Designing a minibinder against a butterfly thiol reductase-like protein

The binder starts out lying along a helical surface of its target, a gamma-interferon-inducible lysosomal thiol reductase-like protein from Papilionoidea. Leucine, valine and tyrosine side chains form a greasy stripe there, bordered by charges.

Target: MICIYLFVGLFIQNLVTARLDDLSDVTRNDLNENEPLQLQVFDLLDYLERIKAAKENDSVLLQVYYECLCPGCRQFYTEKLKPVIEKLGQYINIKTYPYGNARTIIDENGNYKIECQHGPPECYGNKLHACAINLLQNKTQALLFNACLMTQRGDSRGSDDKAADACGTELNLDASPVKECAKSNKGDELLKYYGDESKKQNFNYVPYILIQGQVNNGQELMKDICSVFTNPPPPCNDS

Starting binder: MKFLEKFEEAIDEEDFDEMIDLLSEEPGGPLPAVLAAVLLSNGGDNLSFEEFKKIFKDNKKALDEYEEELESQ

All structures and binding changes here come from computer prediction, not measurement. Each candidate makes swaps in the template, the best binder so far.

1. Problem: If Met19 to Ile and Phe49 to Met were made, would the binder lose its grip? Solution: Yes, its predicted grip would loosen. In the template, Met19 of helix 2 rests on target Leu48, and Phe49 of helix 4 on target Ile51. The new side chains remain hydrophobic but differ in shape, which may spoil the fit. The candidate has no reliable placement, so its contacts cannot say why.

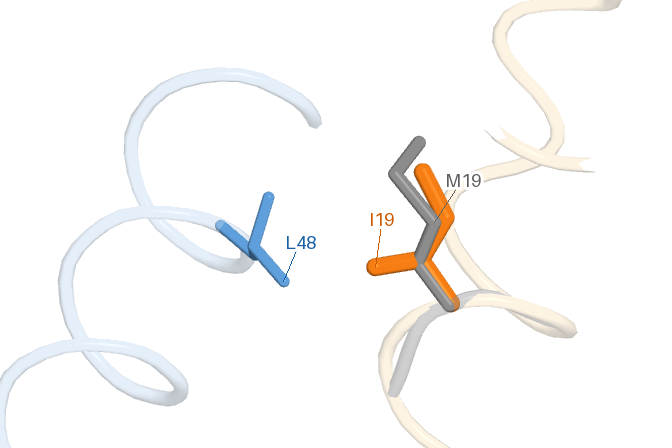
Met19 to Ile near target Leu48, with the old side chain gray, the new one orange and target residues blue. Here and below, any dashes link polar atoms that lie close in one sampled model; only those that persist from model to model count as bonds in the text.

2. Problem: Do Pro27 to Lys and Leu47 to Val, both in loops, compromise recognition? Solution: No, predicted recognition is about the same. Pro27 only grazes target Val41, and lysine finds no lasting partner. Val47 gives up leucine's packing against target Tyr47 but keeps the backbone hydrogen bond, which may matter more. The template stays.

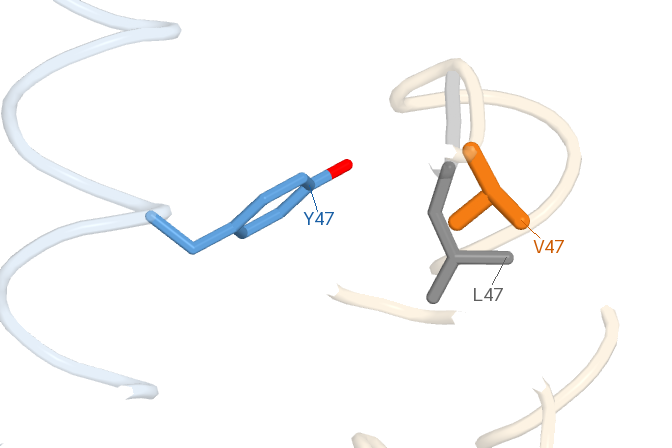
Leu47 to Val beside target Tyr47.

3. Problem: Do Asp12 to Asn, Ala33 to Ile and Phe52 to Leu leave the target bound more firmly? Solution: Yes, more firmly in the prediction, and all three enter the template. In helix 3, Ile33 reaches target Val41 as well as Leu37, which alanine already touched. In helix 4, Leu52 keeps target Tyr47 but loses Leu44 and Leu48. Position 12, in helix 1, has no steady contact either way. The binder shifts, pressing Pro27 against target Val41. Better cover of that valine may help, but no swap is tested alone.

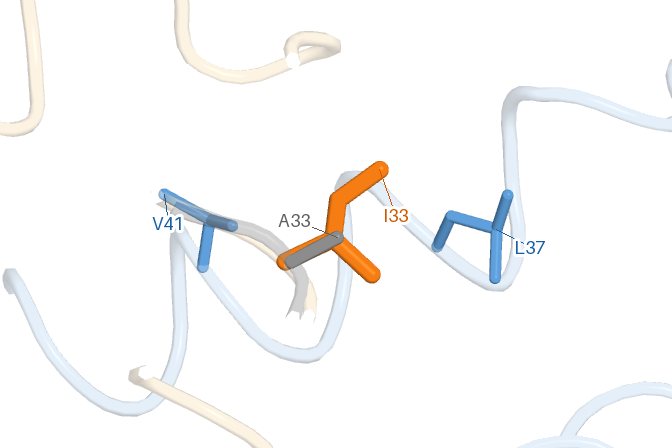
Ala33 to Ile beside target Leu37 and Val41.

4. Problem: Briefly, what do Glu14 to Gln, Ser41 to Met, Ala62 to Val and Glu65 to Val do to binding? Solution: They impair it, by prediction. Loop residue 14 trades a salt bridge with target Lys55 for a hydrogen bond, plausibly a weaker link. Met41 in helix 3 loses serine's faint touch on target Leu15, while positions 62 and 65 in helix 4 stay out of contact. Binder Pro27 and Phe49 also lose packing.

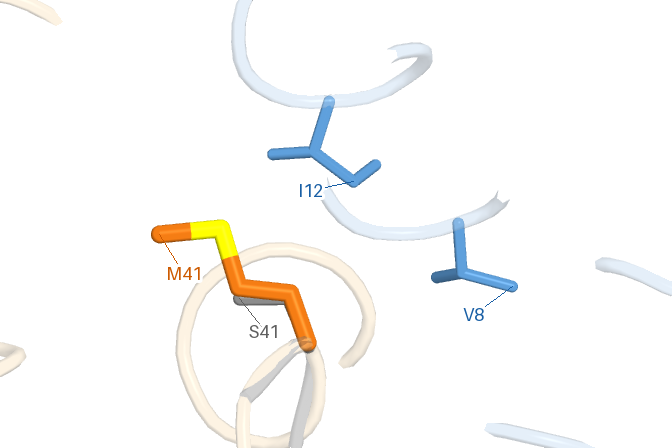
Ser41 to Met, with target Val8 and Ile12.

5. Problem: If Glu14 to Gln, Pro32 to Val and Val34 to Ala were made, would the binder lose its grip? Solution: Yes, its predicted grip would loosen greatly. In the template, Glu14 pairs with target Lys55, while Pro32 and Val34 of helix 3 lean on target Val41 and Val16. Disturbing all three may be too much, but the candidate's placement is too uncertain to tell.

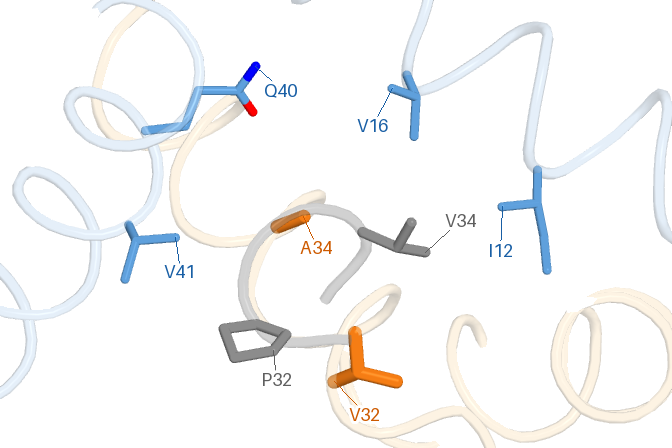
Val34 to Ala and Pro32 to Val, with target Val16 and Val41.

6. Problem: Does Pro27 to Arg compromise recognition? Solution: Yes, predicted recognition is compromised. Arginine lies against target Phe42 instead of Val41, and as the binder shifts, its Pro32 also leaves Val41. In this template, the new contact apparently fails to repay those losses.

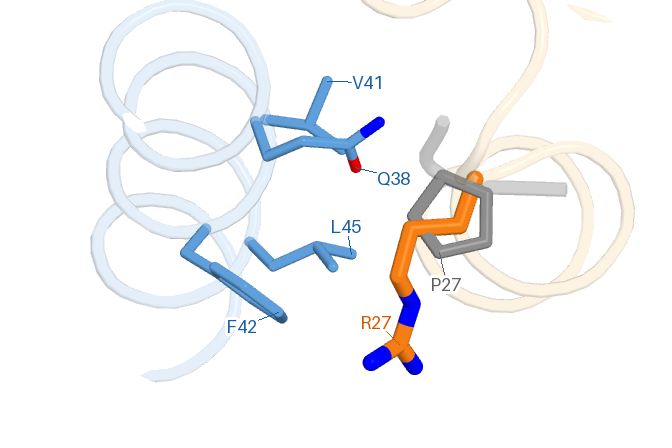
Pro27 to Arg near target Val41 and Phe42.

7. Problem: Do Ile20 to Ser, Pro27 to Glu, Ile33 to Leu and Leu47 to Thr leave the target bound more firmly? Solution: No, less firmly, as modelled. Ile20 of helix 2 covers target Leu45, Leu48 and Glu49, whereas small, polar serine merely brushes the leucines, a likely cost. Binder positions 27 and 32 both lose target Val41. Leu33 adds target Gln38, and Thr47 keeps the backbone bond.

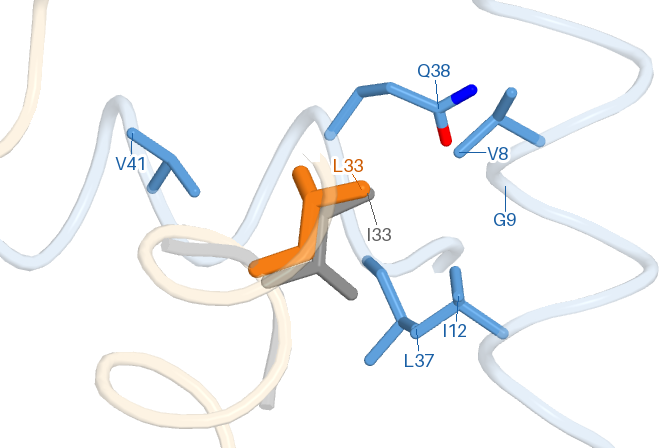
Ile33 to Leu beside target Leu37, Gln38 and Val41.

8. Problem: Briefly, what does Ala36 to Ile do to binding? Solution: It severely impairs predicted binding. Ala36 of helix 3 nestles against target Gln40, Val41 and Leu44. The candidate finds no dependable position, suggesting that a branched side chain has no room where the helices meet so closely.

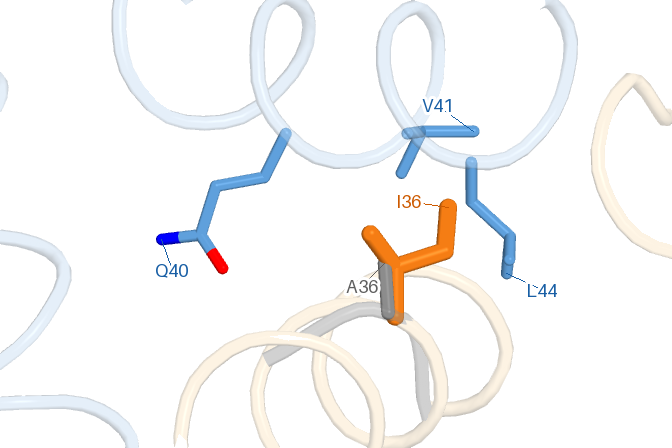
Ala36 to Ile near target Gln40, Val41 and Leu44.

9. Problem: If Glu14 to Leu, Leu23 to Gln and Ala36 to Tyr were made, would the binder lose its grip? Solution: Yes, its predicted grip would loosen greatly, leaving no trustworthy placement. Leucine cannot form the salt bridge to target Lys55, and glutamine puts a polar group where helix 2 meets target Leu44 and Leu45. Tyrosine probably crowds position 36, as isoleucine seems to, though the effects cannot be separated.

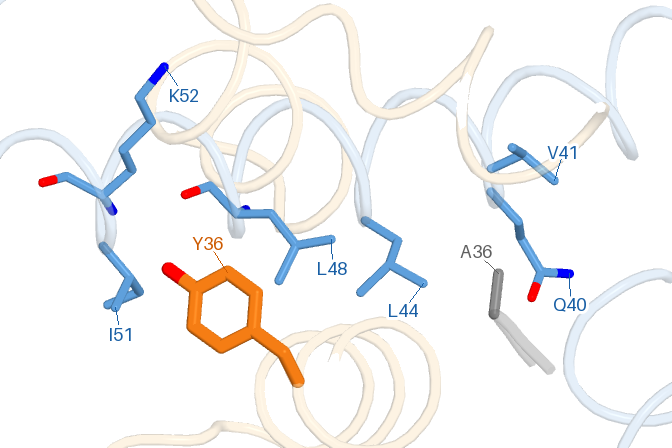
Ala36 to Tyr, with target Gln40, Val41 and Leu44.

10. Problem: Do Pro32 to Glu, Ile33 to Gly and Asn59 to Ala compromise recognition? Solution: No, predicted recognition is essentially unaffected, and the template stays. Packing from helix 3 onto target Leu37 and Val41 fades, while Ala59 in helix 4 gains target Leu23. That gain may compensate, or bulk at 32 and 33 may be dispensable.

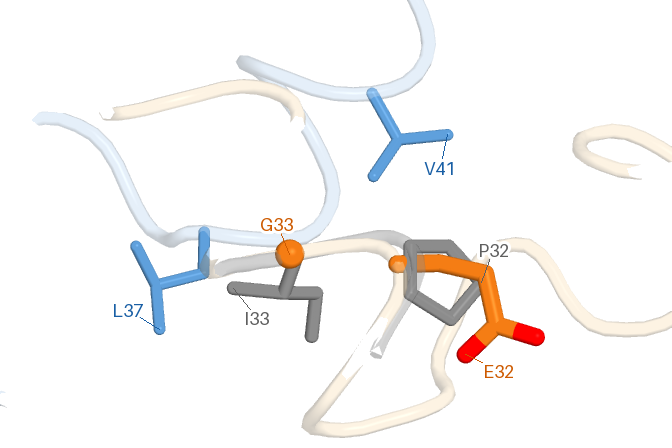
Ile33 to Gly and Pro32 to Glu near target Leu37 and Val41.

11. Problem: Does Glu9 to Ile leave the target bound more firmly? Solution: Yes, more firmly by prediction, and the swap is kept. Glu9 in helix 1 has no steady partner, but isoleucine settles on target Leu190 and Tyr193. The binder shifts, its Met1 meeting target Glu189 and its Glu8 forming a salt bridge with target Lys186. A hydrophobic anchor on this second patch seems to outweigh both binder Glu5 nearing target Glu189 and binder Pro27 leaving target Val41.

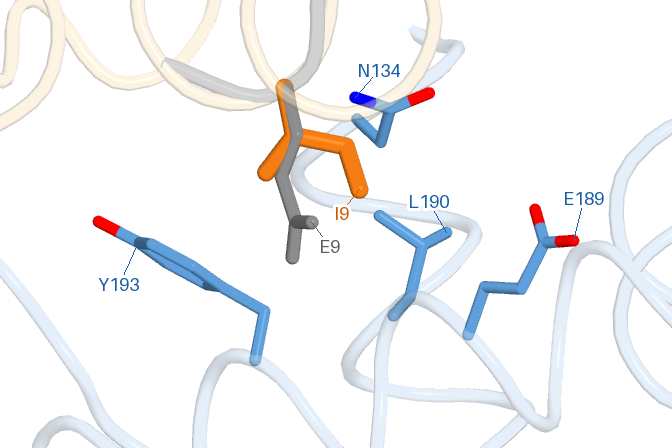
Glu9 to Ile beside target Leu190 and Tyr193.

12. Problem: Briefly, what do Ser24 to Gln and Pro27 to Arg do to binding? Solution: They improve predicted binding, and both are kept. In helix 2, the longer Gln24 rests on target Leu45, which serine only skims. Position 27 lies on target Phe42 before and after. Unlike in candidate 6, proline has no packing on target Val41 to lose, which may explain why arginine is now acceptable.

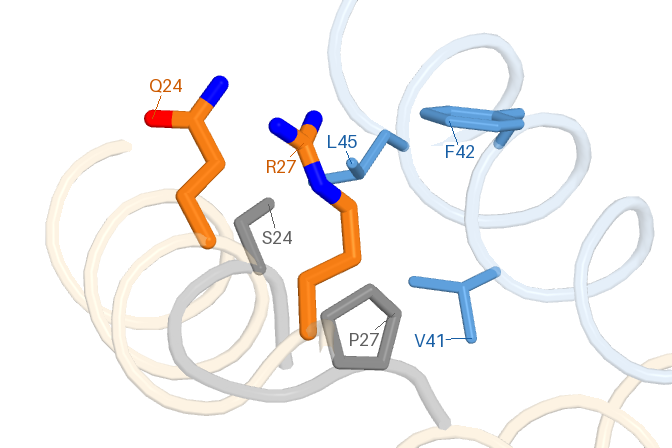
Pro27 to Arg and Ser24 to Gln, with target Val41, Phe42 and Leu45.

13. Problem: If Asn12 to Asp, Arg27 to Pro, Ile33 to Ala and Ile55 to His were made, would the binder lose its grip? Solution: Yes, its predicted grip would loosen greatly. Asn12 now hydrogen-bonds to target Asn134, and aspartate loses that link. Pro27 gives up target Phe42, Ala33 keeps only target Leu37, and position 55 in helix 4 remains out of contact. Binder Glu8, Ile9 and Glu13 also lose contacts, suggesting that helix 1 slips on the second patch.

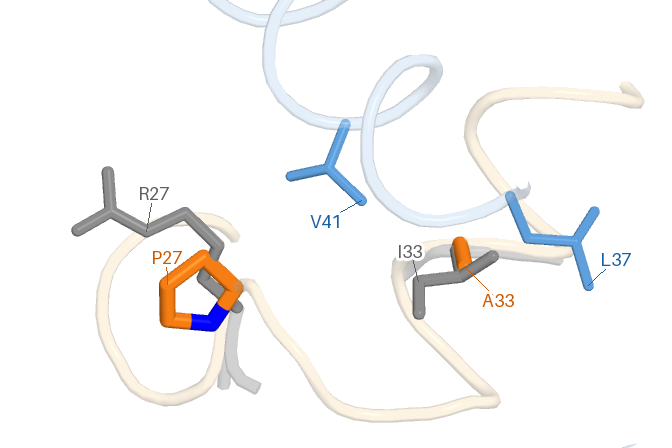
Ile33 to Ala and Arg27 to Pro near target Leu37 and Val41.

14. Problem: Do Ile9 to Lys, Asn12 to Asp, Ile33 to Ala and Leu47 to Ile compromise recognition? Solution: Yes, predicted recognition is badly compromised. Lys9 loses target Glu189, Leu190 and Tyr193, Asp12 loses target Asn134, and Ala33 loses target Gln38 and Val41. Ile47 adds packing on target Tyr47 and the binder's backbone gains bonds to target Gln38, but these apparently cannot replace the second patch.

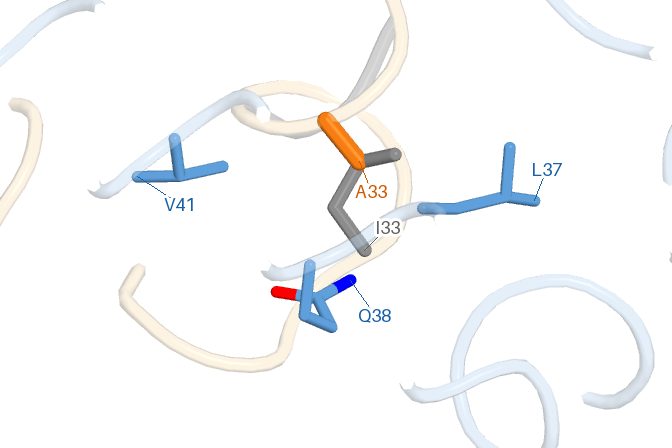
Ile33 to Ala beside target Leu37, Gln38 and Val41.

15. Problem: Do Ile11 to Val, Gly28 to Phe, Pro32 to Met and Ile55 to Thr leave the target bound more firmly? Solution: Yes, more firmly in the prediction, and all four are kept. Loop residue Gly28 has no steady contact, whereas phenylalanine spreads across target Val41, Phe42 and Leu45. Position 32 still just grazes target Val41, binder Ile33 leaves it, and positions 11 and 55 touch nothing consistently. The ring is the likeliest contributor, though it is never tested alone.

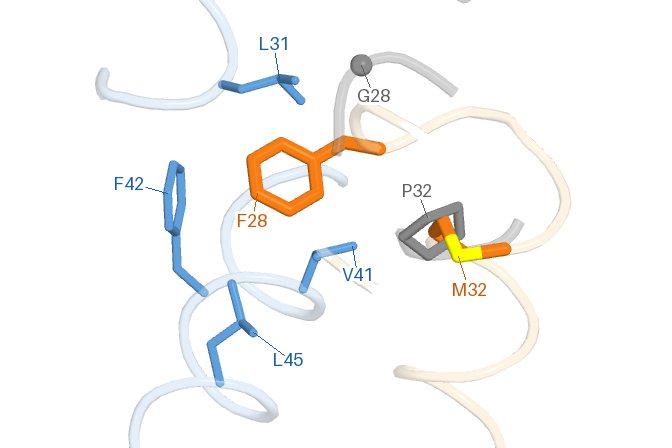
Gly28 to Phe and Pro32 to Met, with target Val41, Phe42 and Leu45.

Candidate 15 is the best overall, carrying the swaps of candidates 3, 11 and 12 along with its own. It is predicted to bind far better than the starting design, with a confidently modelled interface.

Final binder: MKFLEKFEIAVNEEDFDEMIDLLQEERFGPLMIVLAAVLLSNGGDNLSFEELKKTFKDNKKALDEYEEELESQ

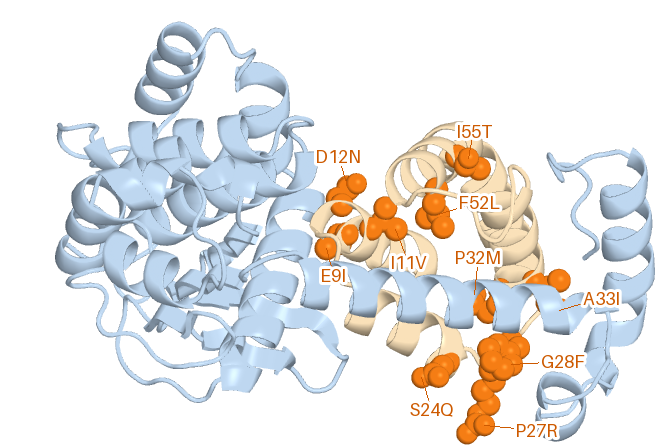
The final complex, with the target pale blue, the binder pale orange and side chains that differ from the start as orange spheres.

What does this target want? The predictions favor hydrophobic cover of its stripe from Leu37 to Ile51, supplied by binder Phe16, Met19, Ile20, Leu23, Phe28, Leu39 and Leu40, with a small alanine at 36. At the edges, they favor acidic binder residues at 14 and 17 facing target Lys55 and Lys52, and backbone bonds to target Tyr47. On the second patch, they favor hydrophobic binder Ile9 against target Leu190 and Tyr193, with binder Asn12 bonding to target Asn134 and binder Glu8 pairing with target Lys186. They most clearly discourage bulk at binder position 36 and charge at 9. Less certainly, since these swaps come in groups, they discourage polar residues at 20 and 23, aspartate at 12, and losing the acid at 14.